Student: The target is a putative gamma-glutamylcyclotransferase from Gammaproteobacteria: MSPTFVKLTCLAWFETMKHALFAYGTLQLPEMMQRLLGRPVEGVPATLEHYRSGLVARANFPGIVPDPGKTVNGSLLTGFRQEDLRRLDAYEGELYRRIRVEVRLAEPRSQIVKQCWVYCMAHWAQDRVTDTPWTIEWYRQEGAKGRLTYRS

The starting nanobody, numbered sequentially along its chain, is: EVQLVESGGGLVQAGGSLRLFCAASGFTLSKYNMAWLRQAPGKRREWVATILSDGLAFYADSVKDRFTISRDNAKNTVSLQMNSLKPEDTAIYFCARVFSAFFLDDEEDIEYWGQGTQVTVSS

Tutor: All structures and binding effects here come from computation rather than measurement.

Student: The binder's A101 rests against target Y91, and its E108 forms salt bridges with target R58 and R128. Is the A101G/E108D variant a poorer binder than the start, our first reference?

Tutor: No, it is predicted to be equivalent, so the reference stays. G101 makes a backbone-to-backbone hydrogen bond with Y91, while the shorter D108 keeps R58 but loses R128. A gain and a loss may cancel.

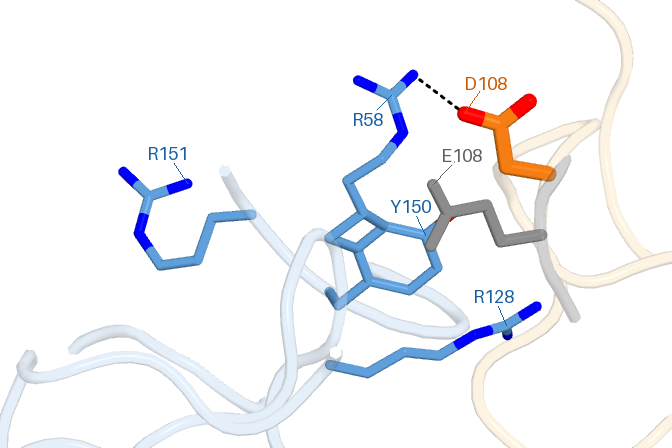
E108D near target R58 and R128, with the old side chain gray, the new one orange and target residues blue. Throughout, dashed lines are the polar contacts of just the one model drawn; a bond that most other predictions lack is treated as absent in the text.

Student: Does A101G/D109N improve binding? Besides A101 on target Y91, it replaces D109, which pairs with target R128.

Tutor: Yes, predicted binding goes up, and this becomes the reference. G101 again bonds to Y91's backbone, while N109 has no lasting contact. Keeping the binder's E108 on R128 may let the new bond pay off, but neither substitution is tested alone.

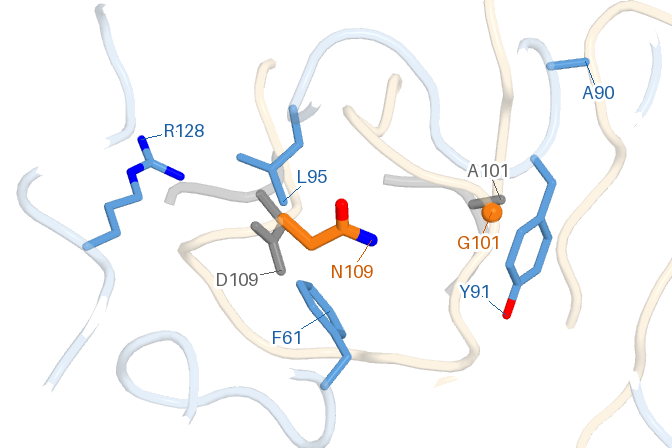
A101G/D109N with target A90, Y91 and R128.

Student: The binder's A57 has no stable contact. Could A57T give a tighter hold?

Tutor: No, the modelled hold stays similar, and alanine remains. T57 gains a backbone hydrogen bond with target R35, perhaps offset by packing lost elsewhere on target L36 and A59.

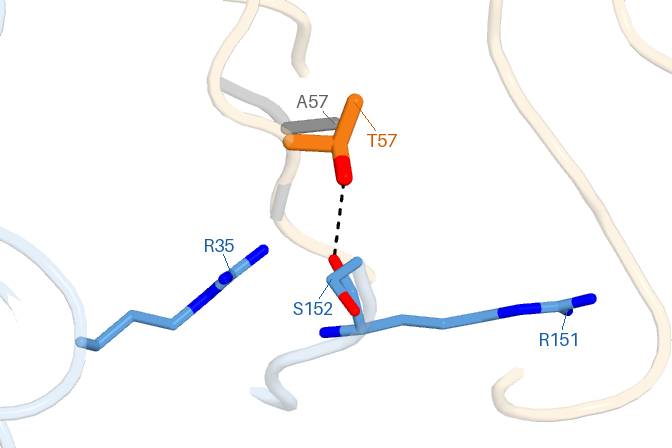
A57T with target R35, R151 and S152.

Student: What's the verdict on G101N/F103Y? G101 bonds to target Y91, while F103 lies against target M32 and has a backbone hydrogen bond with R147.

Tutor: Neutral in the prediction, so neither is kept. The binder shifts, N101 packs and hydrogen-bonds with Y91, and Y103 only grazes target Y139. Asparagine's contacts may stand in for glycine's.

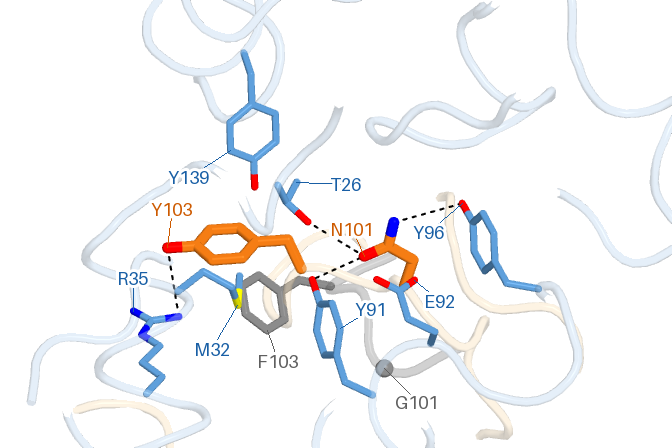
G101N/F103Y with target M32, Y91 and Y139.

Student: What is the expected outcome of D54V/S100T/L104S? D54 forms a salt bridge with target R87, S100 brushes target Y91 to G93 and L95, and L104 sits against target N60 and F61.

Tutor: Probably improved binding, and all three enter the reference. V54 meets target A90, T100 nestles against target E92, L95 and Y96, and S104 makes little contact. Valine and threonine's extra methyl group may improve nonpolar packing, though the credit cannot be divided.

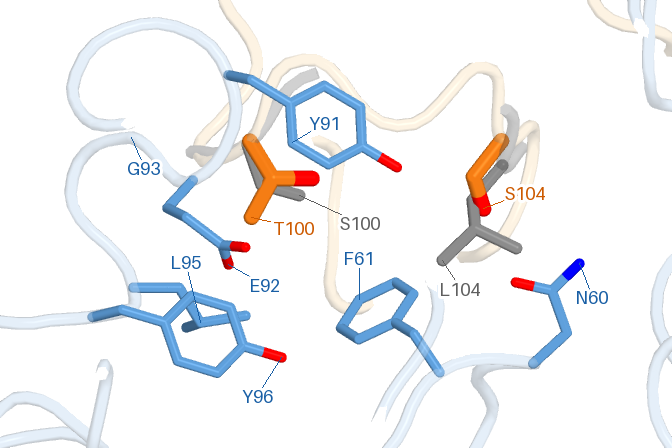
S100T/L104S with target N60, F61, E92, L95 and Y96.

Student: The binder's F99 touches target L95 and W124, and its backbone bonds to that of target E94. Is the F99L variant a poorer binder?

Tutor: No, it is predicted to be better, and it becomes the reference. L99 keeps the same partners, so contacts alone don't explain the gain. The smaller leucine may simply fit more comfortably.

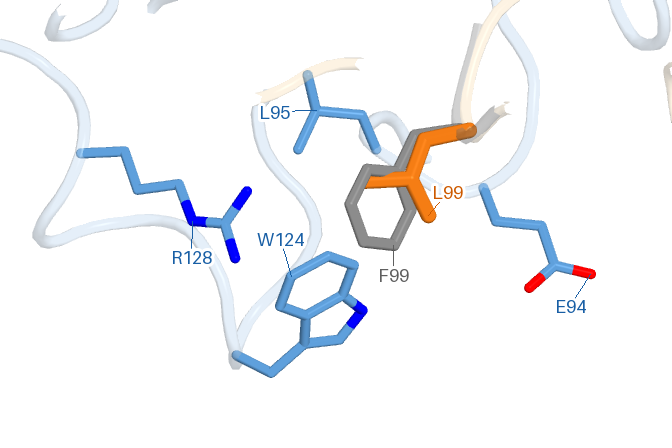
F99L with target E94, L95 and W124.

Student: Does L56E/D106I make it bind better? L56 leans on target L36. D106 contacts target R58 and A59, bonds to N60's backbone and forms a salt bridge with R147.

Tutor: No, it is predicted to bind far worse, and the reference stands. The binder shifts, with E56 pairing with target R87 and I106 lying on target A59, N60 and F61. Binder F102 also loses target E92 and Y96. Giving up the nonpolar L36 contact, aspartate's polar bonds, or both could be responsible.

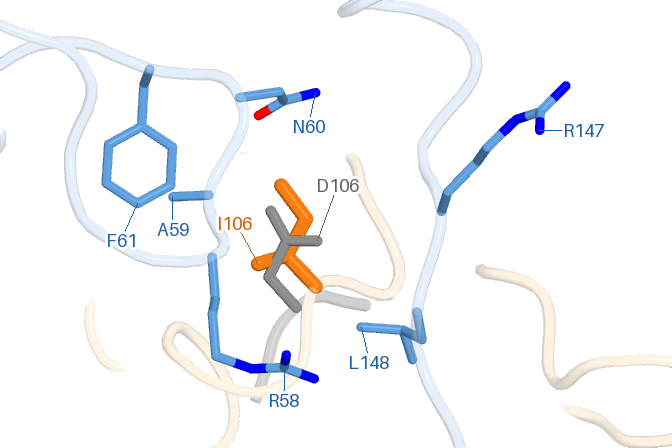
D106I with target R58, A59, N60, F61 and R147.

Student: V54 touches target A90, and F103 touches target M32 and L148. Could V54I/F103D tighten the hold?

Tutor: No, the computed hold is similar, so neither is adopted. I54 reaches target R87 as well as A90, and D103 hydrogen-bonds to target Y139. The ring at 103 seems replaceable, at least in this pairing.

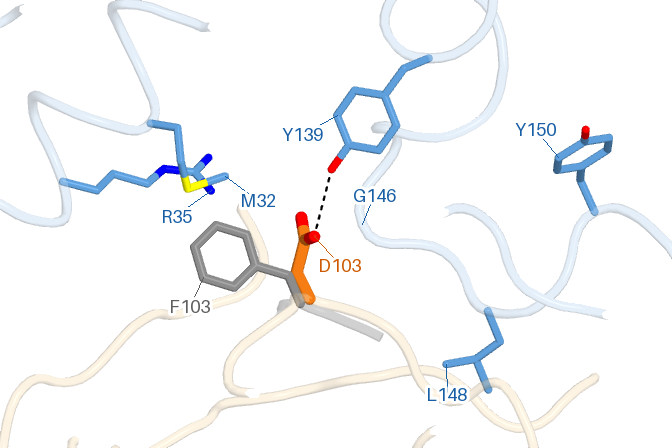
F103D with target M32, Y139 and L148.

Student: What's the verdict on V54L/L99Y? V54 sits on target A90, and L99 against target L95 and W124.

Tutor: Unfavourable, with weaker predicted binding, so the pair is dropped. L54 touches target R86 and A90, and Y99 retains leucine's contacts. An aromatic ring may suit 99 less well, as F99L suggests, though V54L could contribute.

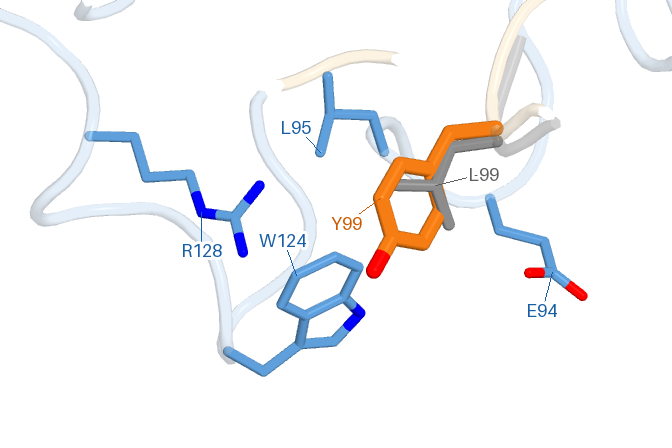
L99Y with target E94, L95 and W124.

Student: What should we expect from N33D/L99V/F102N? N33 bonds to the backbone of target A90, L99 engages target E94, L95 and W124, and F102 lies among target F61, Y91, E92 and Y96.

Tutor: Probably greatly diminished binding, and the reference stays. No reliable bound arrangement emerges, so the new contacts are unknown. Shrinking hydrophobic side chains and placing a negative charge near a backbone carbonyl are both plausible costs.

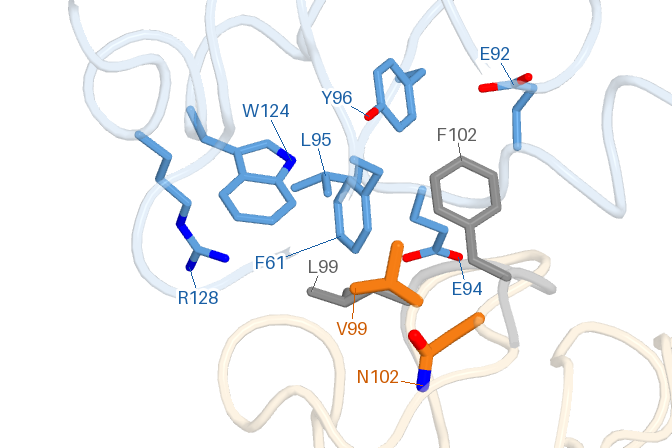
L99V/F102N laid onto the reference's pose, with target F61, L95, Y96 and W124.

Student: G101 has its backbone bond to target Y91, and F103 rests on target M32 and L148. Is G101V/F103S a poorer binder?

Tutor: Yes, far poorer in the prediction, and it is set aside. V101 touches Y91 without that bond, and S103 only skims target N60. The binder moves, and its F102 loses target F61 and E92. Branched valine may distort a loop that accepts alanine or asparagine, but serine's share is unresolved.

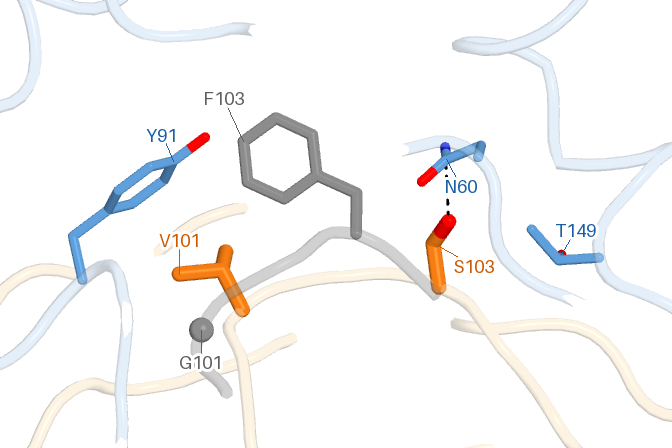
G101V/F103S with target N60, Y91 and T149, the old binder laid onto the new pose.

Student: Does F58L/F102K/F103Y help binding? F58 covers target R35 and L36, F102 meets target F61, Y91, E92 and Y96, and F103 meets target M32 and L148.

Tutor: No, predicted binding stays about the same, and the reference is unchanged. L58 touches R35 and Y91, and Y103 hydrogen-bonds with target N60 and G146. K102 keeps the aromatic neighbours, adding a salt bridge to E92 and a hydrogen bond to Y96. Its long carbon chain may partly replace the ring.

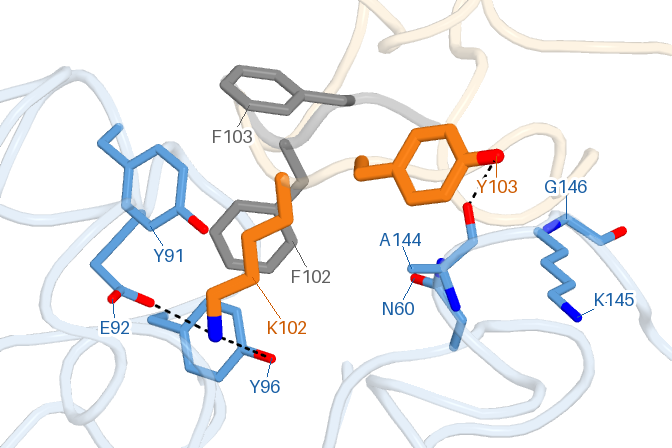
F102K/F103Y with target N60, Y91, E92, Y96 and G146.

Student: Could L52I/F102W/F103N give a tighter hold? L52 sits on target A90 and Y91, with F102 and F103 placed as before.

Tutor: No, the modelled hold is much looser, so none carries forward. I52 keeps only A90, and N103 hardly reaches target Y139. W102 touches target M32 and Y91 but leaves F61, E92 and Y96. Tryptophan may be too bulky for that site, although the other substitutions lose packing too.

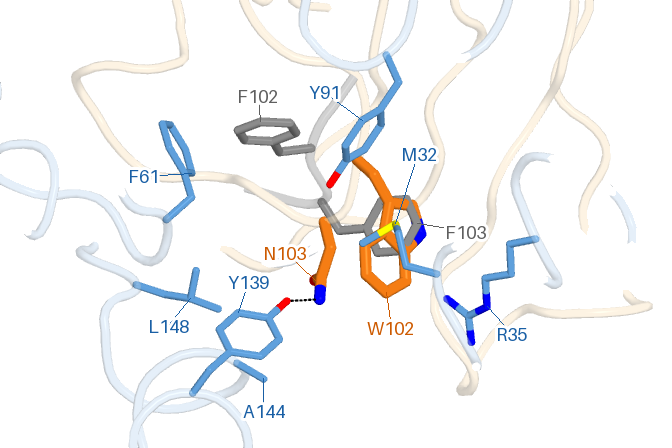
F102W/F103N with target M32, F61, Y91 and Y139.

Student: The binder's L56 contacts target L36. What's the verdict on L56I?

Tutor: Neutral, with predicted binding unchanged, so leucine stays. I56 keeps L36 and adds target R87, suggesting that either aliphatic shape fits.

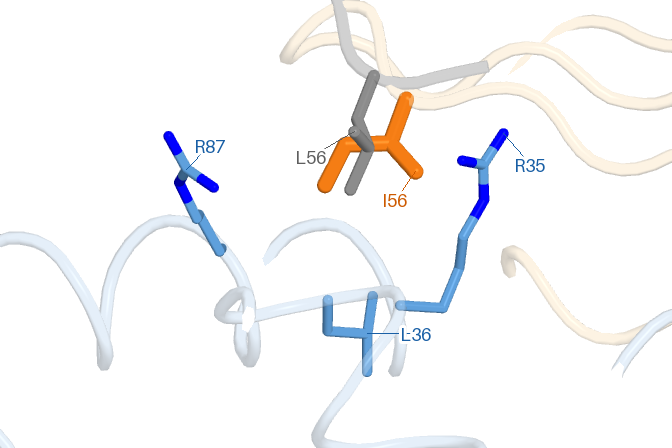
L56I with target R35, L36 and R87.

Student: What is the expected outcome of L52W, replacing the leucine against target A90 and Y91?

Tutor: Probably much weaker binding, so leucine is retained. W52 keeps both partners and adds target L36 and R87, while binder L56 trades L36 for R87. The large ring may crowd its neighbour, so extra contacts need not mean a better fit.

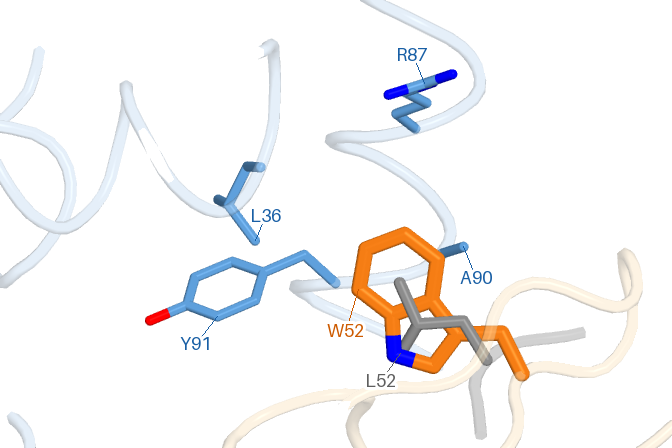
L52W with target L36, R87, A90 and Y91.

Student: Does Y32F/L99K improve binding? Y32 rests on target E94, while L99 bonds to E94's backbone and touches target L95 and W124.

Tutor: No, predicted binding falls sharply, and the reference stands. F32 has no persistent contact, and K99 keeps E94 and W124 but loses L95. A charge may suit this hydrophobic patch poorly, and losing tyrosine's hydroxyl may matter too.

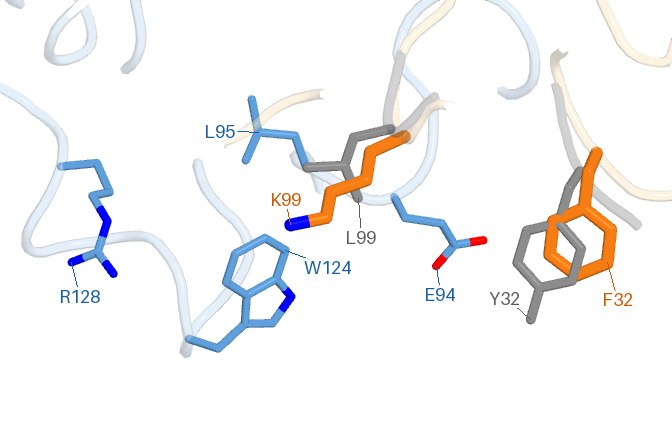
Y32F/L99K with target E94, L95 and W124.

Student: Which design is best overall?

Tutor: The one carrying D54V/F99L/S100T/A101G/L104S/D109N, predicted to bind far better than the start, with a confidently modelled interface: EVQLVESGGGLVQAGGSLRLFCAASGFTLSKYNMAWLRQAPGKRREWVATILSVGLAFYADSVKDRFTISRDNAKNTVSLQMNSLKPEDTAIYFCARVLTGFFSDDEENIEYWGQGTQVTVSS

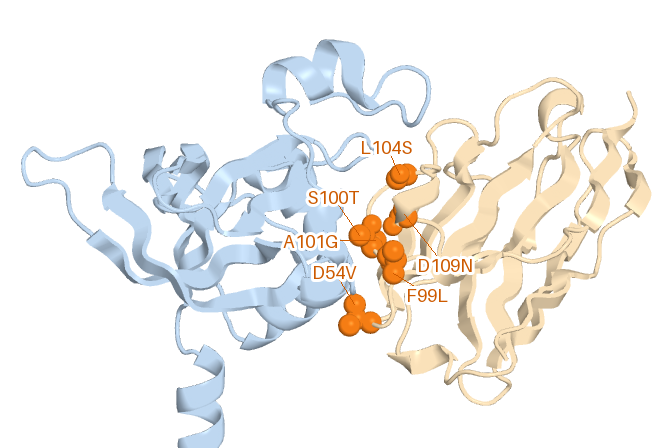
The final complex, with the target pale blue, the binder pale orange and side chains that differ from the start as orange spheres.

Student: What does this target want from a binder?

Tutor: The predictions favor a CDR3 loop fitted closely around target Y91 to Y96. On the binder, that means leucine at 99, threonine at 100, glycine at 101 for its backbone bond, and phenylalanine at 102, where lysine is tolerated in one combination. Acidic D106 and E108 complement target R147, R58 and R128, while binder position 103 seems more permissive.

In CDR2, they favor moderately sized aliphatic residues at 52, 54 and 56, against target A90, Y91 and L36. In CDR1, Y32 and N33 supply contacts with target E94 and A90.

The clearest thing to avoid is tryptophan at binder position 52, and phenylalanine at 99 is predicted to be inferior to leucine. Combined substitutions also cast suspicion on tyrosine, valine or lysine at 99, valine at 101, asparagine or tryptophan at 102, and a charge at 56 paired with loss of the acid at 106.